Designing a minibinder against an RNA 2',3'-cyclic phosphodiesterase

The difficulty with this site is that it mixes positive charge with exposed hydrophobic surface. Arginines and lysines sit among aromatic rings and prolines, so a binder has to cover the nonpolar patches without stripping water from charged groups and leaving them unpaired. The target is the RNA 2',3'-cyclic phosphodiesterase of Methanothermobacter thermautotrophicus, and the binder is an 88-residue minibinder. All structures and binding effects here are computed, and none is measured.

Target sequence: MKVRAFLAVDLDEGLRDHVSRIQDTLKSADAQVKFVEPENLHFTLKFFGDVGEGKLRRIENVVRDTLRGYEPFEISIRGAGVFPNPRYIRVVWLGVENPETFSDLQRSLDMEFVKMGFRPERDYVPHLTVGRVKGPRNRDKLAELIGELQNVEVGSMRVSEVSLKRSELTPAGPIYTDMEVFRL

Starting binder sequence: GPGLYFNFLFEERDSYDAQKLMKIAVEILRKSKTPQEFNSKVVKKLEEMIKNGNDSDQVKWLLEFMSSLTDEDAEDFVEDLKAVADFF

Structure prediction before any mutation:
């Protein structure tokens, strides 16, 4: 049996309200945006796709072994942006101001996952997805609001856990379930 | 530049309503010899969808985006799509 799995760091519960207020600001554009539910806010480290039980156990061992080289560290969440660009906004995100340790952790994990046959992550940038755009309505207003948030300070959090999650896609949004939680 | 589209395309893996369009794009990618051929085929497919009544705002907006890509943009887009293709 295969599960759709990914590795992530959940947004600290203490920051959920601030992110929700930013999402509320963006809702005022009356654009076609599906906003990420507060309990689903996270920073993705690696997406595995559909994997079987044996590979999941190997993933867990890689995570556990890699995390031995890291202690809990702080990240500051700052700034809003889009993918791919302001003329075609598909993803609205909040950034990490001091991404170096987070990116190093991601790279260390990714190097081991590549040895298992997973594709390397290209040009990884840590980010917190807050919404996915479904159409062009009011795209100029949405872009304007995001531009006003380009230097927004959200807060700092401690990265002390990494979660292996199952993803189930539904029309109402993805459902995530923690399969294993790893401590730094 | 390289990787310009990677994060956008990667994020589509978690979008339920993007799955069908991304699967179509990946199928066309596998049958295309060049990035320019890929882009042309995707544009044509989106135009066919609109003509046949599959004309949601998302489809029309994606058509506008794909039609705006330069040859260099199409090269970058194809390389980034290859990196995530297995997720669709």
């Amino acid at each position: 049996m295969k599960v759709r799995a990914f590795l992530a760091v959940d947004l600290d519960e203490g920051l959920r309200d601030h992110v929700s207020r930013i999402q509320d600001t963006l809702k005022s554009a009356d654009a076609q945006v599906k906003f990420v539910e507060p309990e689903n806010l996270h920073f993705t480290l690696k997406f595995f796709g559909d994997v079987g039980e044996g590979k999941l156990r190997r993933i867990e061992n890689v995570v556990r072994d890699t995390l031995r080289g890291y202690e809990p560290f702080e990240i500051s969440i700052r700034g809003a942006g889009v993918f791919p660009n302001p003329r075609y906004i598909r993803v609205v995100w909040l950034g990490v101001e001091n991404p170096e340790t987070f990116s190093d952790l991601q790279r260390s994990l990714d190097m081991e996952f590549v040895k298992m046959g997973f594709r390397p992550e290209r040009d990884y940038v840590p980010h917190l997805t807050v919404g996915r755009v479904k159409g062009p309505r009011n795209r100029d207003k949405l872009a304007e609001l995001i531009g006003e948030l380009q230097n927004v300070e959200v807060g700092s959090m401690r990265v002390s856990e990494v979660s292996l999650k199952r993803s189930e896609l539904t029309p109402a949004g993805p459902i995530y379930t923690d399969m294993e939680v790893f401590r730094l | 530049g390289p990787g310009l589209y990677f994060n956008f395309l990667f994020e589509e893996r978690d979008s339920y309503d993007a799955q069908k369009l991304m699967k179509i794009a990946v199928e066309i990618l596998r049958k295309s010899k060049t990035p320019q051929e890929f882009n042309s085929k995707v544009v044509k497919k989106l135009e066919e969808m609109i003509k046949n009544g599959n004309d949601s705002d998302q489809v029309k907006w994606l058509l506008e985006f794909m039609s705006s890509l330069t040859d260099e943009d199409a090269e970058d887009f194809v390389e980034d799509l290859k990196a995530v293709a297995d997720f669709f």

Each mutant is made from the best design so far, which I call the baseline. At first, that is the starting binder. Changed positions always belong to the binder.

1. Consider N to P at position 7, in helix 1, where the asparagine rests against target F83 and hydrogen bonds to the backbone of target D123. Predicted affinity is probably lowered, and the baseline stays. Proline keeps the F83 contact but cannot donate a hydrogen bond, and it may also strain the helix.

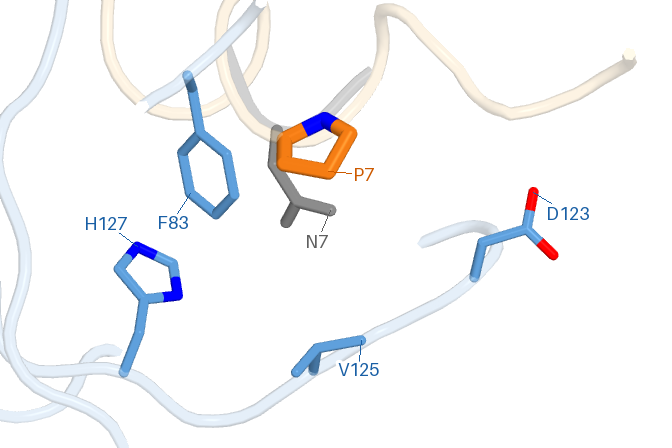
N to P at position 7, with the old side chain in gray, the new one in orange, and target F83, D123, V125 and H127 in blue. Throughout, dashed lines are the polar contacts of just the one model drawn; some don't hold up in repeat predictions, and the text doesn't count them.

2. This mutant combines G to S at position 1, E to S at position 12 and Y to F at position 16. G1 has no lasting contact, E12 forms a salt bridge with target R90, and Y16 lies against target L169, T170 and P171. Were the binder to take on all three, predicted binding would be about the same, so none is kept. Neither serine holds on to the target, while F16 preserves the tyrosine's contacts. The hydroxyl and the salt bridge both look dispensable, although opposing effects could be cancelling.

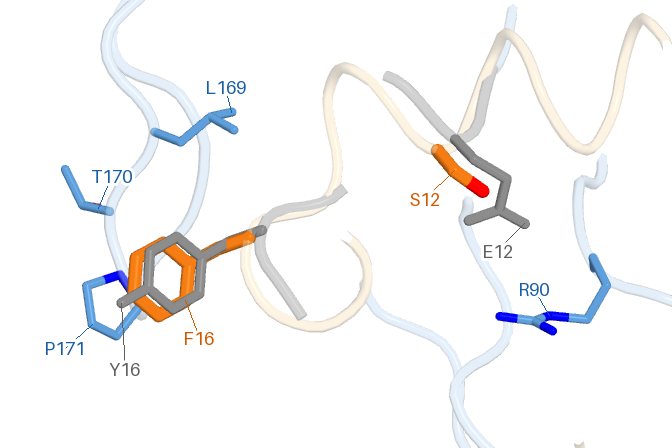
Y to F at position 16 and E to S at position 12, with target R90, L169, T170 and P171.

3. D to F at position 14 replaces a helix 1 carboxylate that pairs with target R132 and hydrogen bonds to target Y176. With this change introduced, computed affinity holds steady, and the baseline stands. The ring settles against target F6, T44 and F47, so new hydrophobic contact plausibly makes up for the lost polar bonds.

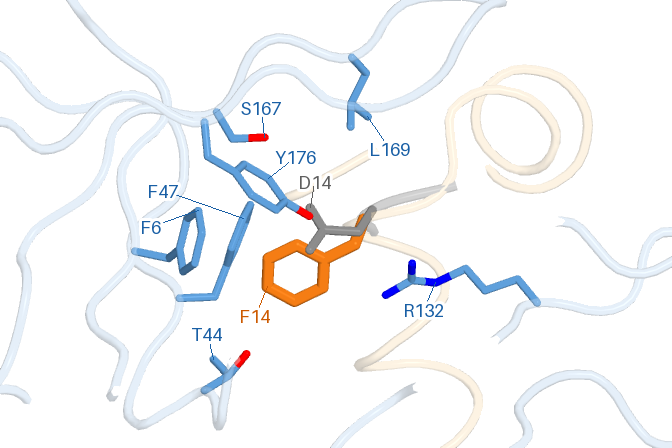
D to F at position 14, with target residues including F6, T44, F47, R132 and Y176.

4. Consider R to W at position 13, W to K at position 61 and F to Q at position 87. R13 hydrogen bonds to target R4 and T44, and both R13 and F87 touch target F47. W61, in helix 4, covers target Y88, I89, V133, G135, P136 and R139. Predicted affinity is greatly lowered, and the mutant is dropped. No reliable bound arrangement emerges. Losing the broad tryptophan face is a reasonable suspect, but the three effects cannot be separated.

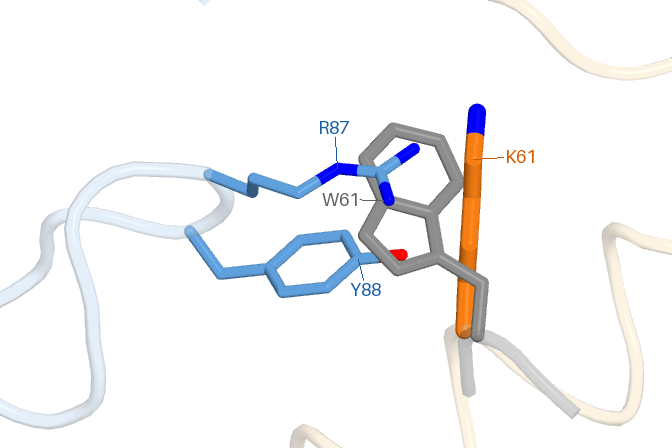
W to K at position 61, with the old binder laid onto the new pose and target R87 and Y88 drawn.

5. Next come Y to I at position 5, W to E at position 61 and F to W at position 87. Y5 grazes target P84, W61 covers the patch around target Y88 and P136, and F87 meets target F47. Together these would bring a large loss of predicted binding, so they are not kept. Again the binder's placement is uncertain. This mutant and the previous one both put a charge in place of W61, which points to that position without proving it responsible.

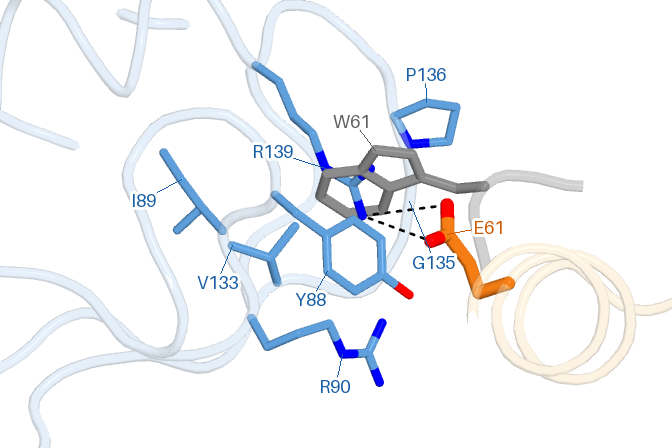
W to E at position 61, with target Y88, I89, R90, V133, G135, P136 and R139.

6. E to D at position 64 shortens a helix 4 side chain that forms a salt bridge with target R139. With aspartate introduced, modelled affinity probably falls, and glutamate stays. D64 makes no consistent contact. The charge is the same, but one methylene less seems to leave it out of reach.

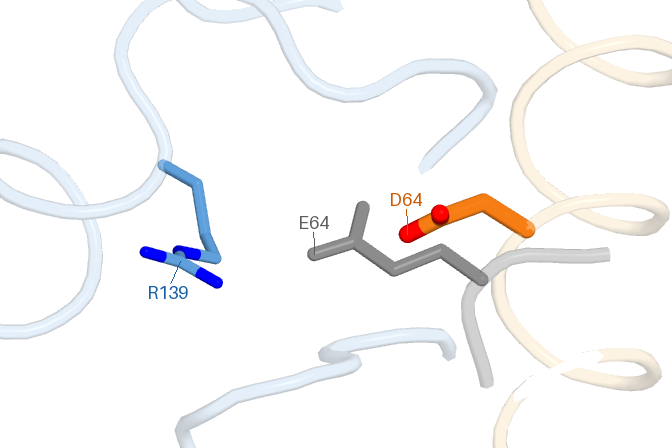
E to D at position 64, with target R139.

7. Consider D to Q at position 17, in helix 2, where the aspartate lies against target K134 and pairs with its charge. Predicted affinity is lowered, and the change is dropped. Glutamine instead hydrogen bonds to the backbone of target P171, and binder D14 loses its salt bridge to target R132. A neutral hydrogen bond appears to be poor compensation beside such a basic surface.

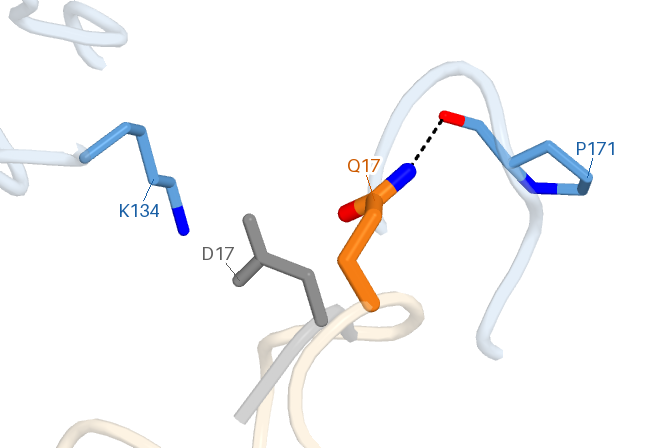
D to Q at position 17, with target K134 and P171.

8. D to L at position 86 replaces the helix 5 salt-bridge partner of target R119. Were the binder to take it on, predicted binding would be essentially unchanged, so the baseline stays. Leucine finds no steady partner. The original pair may be worth little, as is common when water competes for surface charges.

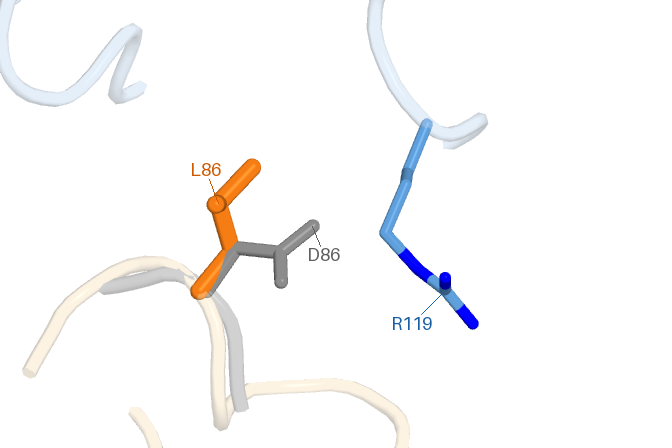
D to L at position 86, with target R119.

9. Y to V at position 16 replaces the helix 2 ring that lies along target L169, T170 and P171. With valine introduced, computed affinity falls sharply, and tyrosine stays. The complex is too uncertain for its contacts to be read. Since phenylalanine is tolerated in mutant 2, a short, branched side chain probably cannot cover the surface that a ring does.

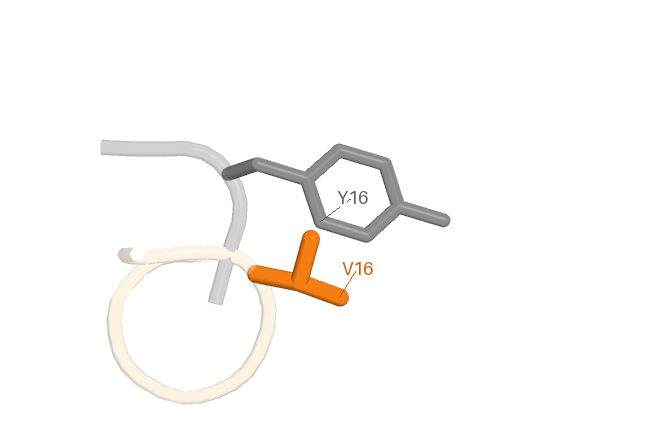
Y to V at position 16, with the old binder laid onto the new pose and no target residue close enough to draw.

10. Consider E to Y at position 12, the helix 1 partner of target R90. Relative to the baseline, predicted affinity is lowered, and the change is not kept. Tyrosine touches target R90 and R132 and hydrogen bonds to the backbone of target R90 and V133. However, binder F6, F8 and S15 lose their respective contacts with target R122, Y88 and K134. Fitting in the bulky ring may cost its neighbours more than it gains.

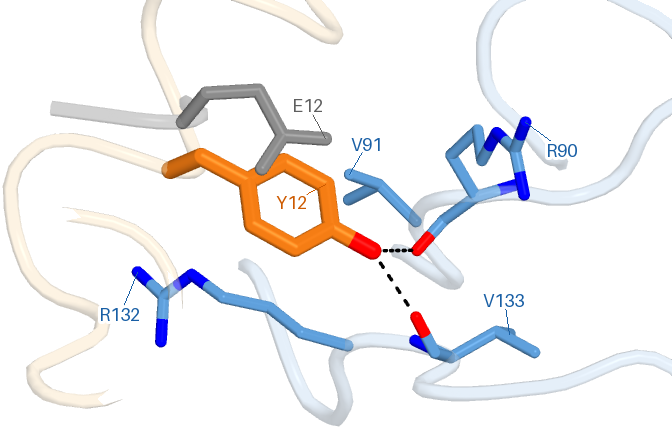
E to Y at position 12, with target R90, V91, R132 and V133.

11. This mutant carries F to Y at position 6, S to D at position 15 and F to D at position 87. Binder F6 rests on target E121 and R122, S15 hydrogen bonds from a loop to target K134, and F87 touches target F47. Taking on all three improves predicted binding, and this becomes the baseline. Y6 adds a hydrogen bond to E121, D15 forms salt bridges with target R90 and K134 while touching R132, and D87 still meets F47. A carboxylate amid basic residues is an attractive explanation, but no change is tested alone.

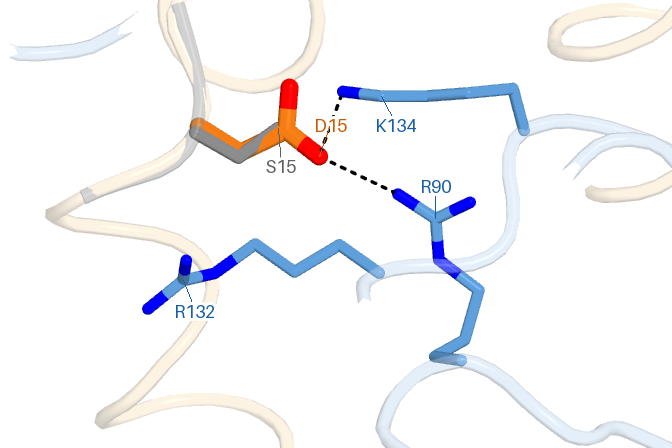
S to D at position 15, with target R90, R132 and K134.

12. E to M at position 12 again replaces the glutamate paired with target R90. With methionine introduced, predicted affinity rises, and the change is carried forward. M12 lies against R90, which binder W61 now touches too. A flexible nonpolar chain may suit the arginine's hydrocarbon stem, where serine is too short and tyrosine too bulky. Unlike those two, methionine also has binder D15 present to pair with the charge.

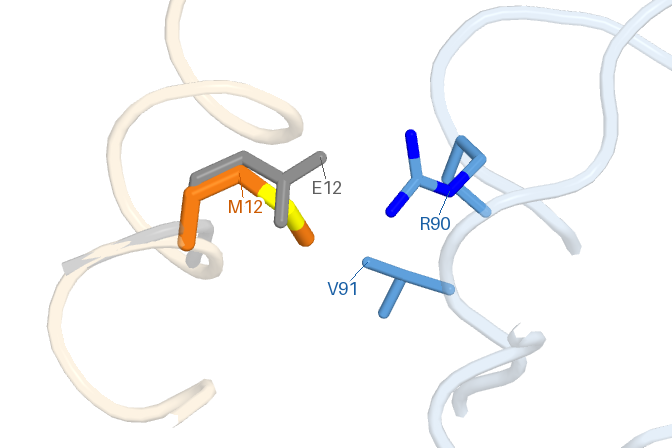
E to M at position 12, with target R90 and V91.

13. Consider A to E at position 85, a helix 5 residue with no regular target contact. Computed affinity is neither raised nor lowered, and alanine stays. The glutamate only brushes target R119, probably too loosely for its charge to matter.

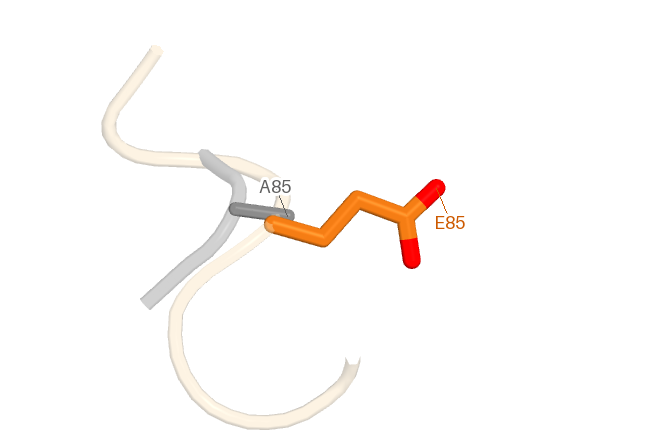
A to E at position 85, with no target residue close enough to draw.

14. Here the changes are Y to M at position 5, Q to F at position 19 and E to D at position 79. In the baseline, Y5 touches target P84, Q19 touches target L169, and E79 skims target R122. Were the binder to take these on, predicted binding would weaken, so they are dropped. M5 and F19 keep the same partners, and the D79 backbone hydrogen bonds to R122. These local contacts do not explain the loss, though binder D17 loses its salt bridge to target K134, which may contribute.

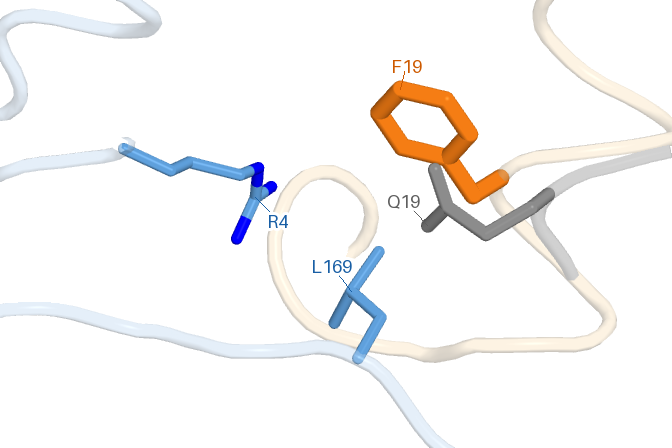
Q to F at position 19, with target R4 and L169.

15. A to D at position 83 puts a charge where helix 5 rests against target R122. With aspartate introduced, modelled affinity holds steady, and the baseline is unchanged. D83 does form salt bridges with target R119 and R122. The cost of taking water from these charges may offset their attraction, which fits mutant 8 nearby.

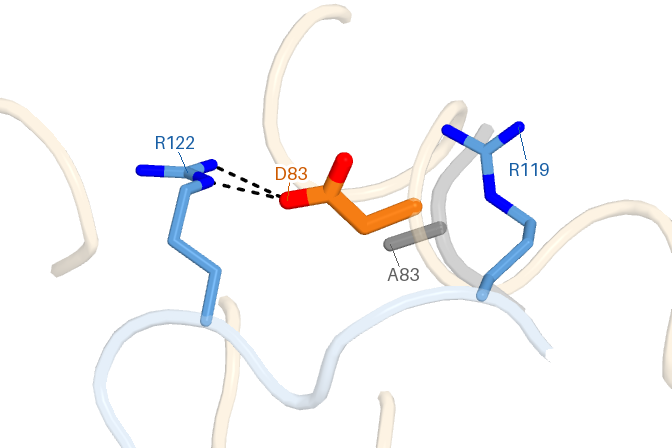
A to D at position 83, with target R119 and R122.

16. Consider F to I at position 65, in helix 4, where the ring sits against target Y88. Predicted affinity is greatly lowered, and phenylalanine stays. Isoleucine still reaches Y88, but binder W61, one turn away, loses contact with target Y88 and I89. My inference is that F65 helps hold the tryptophan in place.

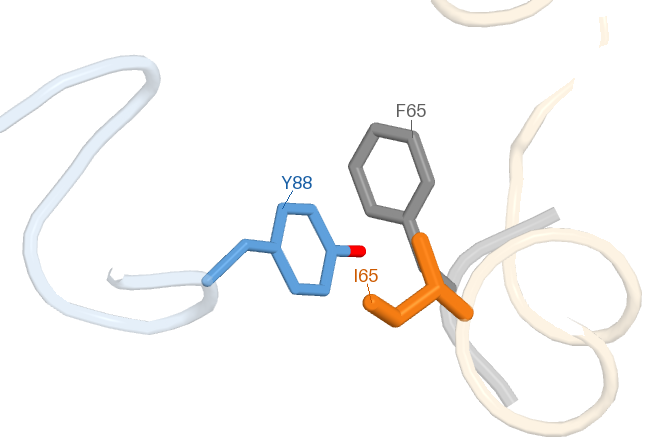
F to I at position 65, with target Y88.

17. This mutant has D to E at position 14, Y to P at position 16 and L to Y at position 62. D14 bonds to target R4, R132 and Y176, Y16 covers target L169 through P171, and L62 grazes target Y88. The result would be a loss of predicted binding, so the baseline stands. E14 keeps R4 and Y176 and adds target F47 and S167, but loses R132. P16 touches target L169, G173 and P174, while Y62 hydrogen bonds to target R90. Losing the ring at position 16 is a plausible cause, given mutant 9, but it is not isolated here.

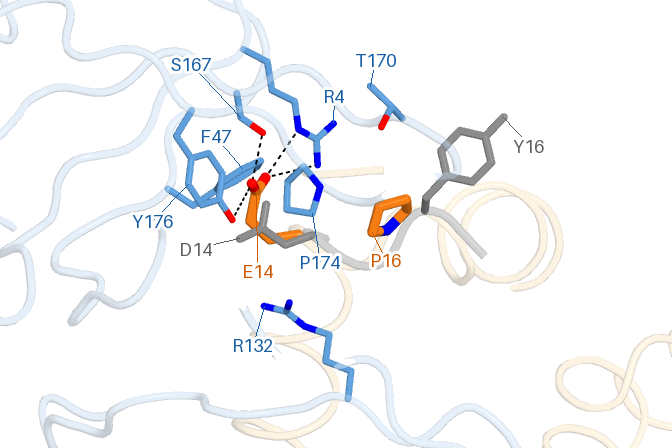
D to E at position 14 and Y to P at position 16, with target R4, F47, R132, S167, T170, P174 and Y176.

18. F to K at position 10 replaces a helix 1 ring that touches target T44. With lysine introduced, predicted affinity rises, and this becomes the baseline. K10 forms a salt bridge with target E121. Although the site is mostly basic, this position can reach an acid, and that pairing is apparently worth more than the ring's contact.

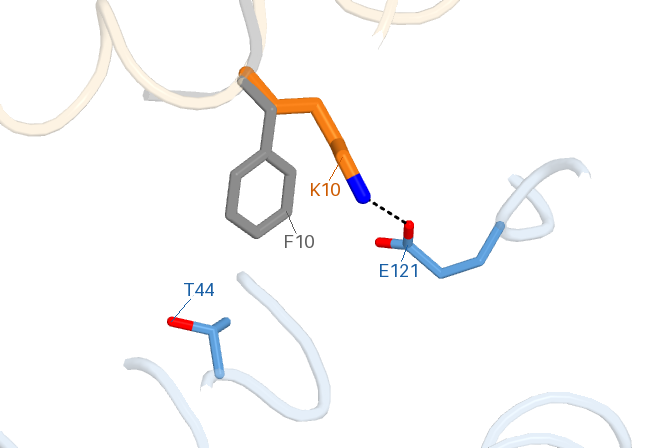
F to K at position 10, with target T44 and E121.

19. Consider D to V at position 87, where helix 5 meets target F47. Predicted affinity is lowered, and aspartate stays. Valine touches F47 too, so the contacts offer no clear explanation. Longer-range attraction between the aspartate and the basic site is one possibility.

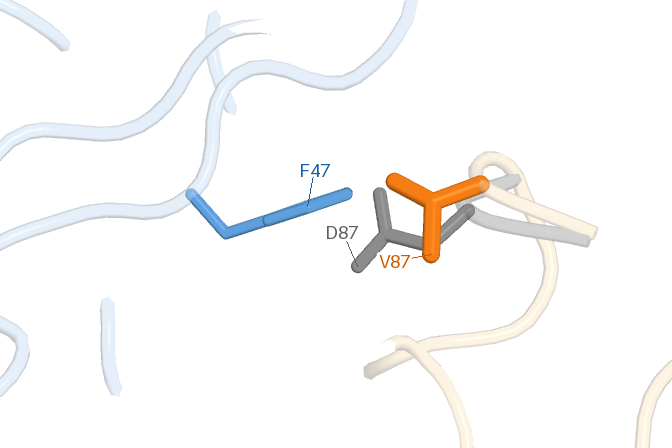
D to V at position 87, with target F47.

The best design overall is mutant 18, which has a confidently modelled interface and is predicted to bind far better than the start. It carries F to Y at position 6, F to K at position 10, E to M at position 12, S to D at position 15 and F to D at position 87.

Final binder sequence: GPGLYYNFLKEMRDDYDAQKLMKIAVEILRKSKTPQEFNSKVVKKLEEMIKNGNDSDQVKWLLEFMSSLTDEDAEDFVEDLKAVADDF

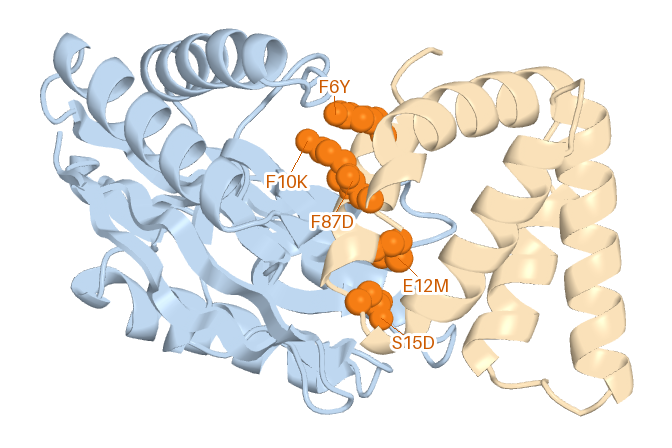
The whole final complex, with the target in pale blue, the binder in pale orange, and side chains that differ from the start as orange spheres.

For this target, the predictions favor aromatic anchors with well-placed charges around them. On the binder, that means a ring at position 16 against target L169 through P171, F65 against target Y88, and probably W61 beside it. In helix 1, F8 covers the patch around target F83 and E11 bonds to target H127, T129 and R132, though neither is varied here.

Acids are favored at binder position 17, facing target K134, at 87, and probably at 15 and 64, with 64 needing the length of glutamate to reach target R139. Position 10 does better with a lysine for target E121, and position 12 with a flexible nonpolar chain along target R90. Position 14 accepts either aspartate or phenylalanine.

The predictions argue against swapping the anchoring rings for small, branched or charged residues, against tyrosine at position 12, and probably against proline at position 7. They also give little reason to add acids at positions 83 and 85, since even new salt bridges at that edge leave expected affinity about where it is.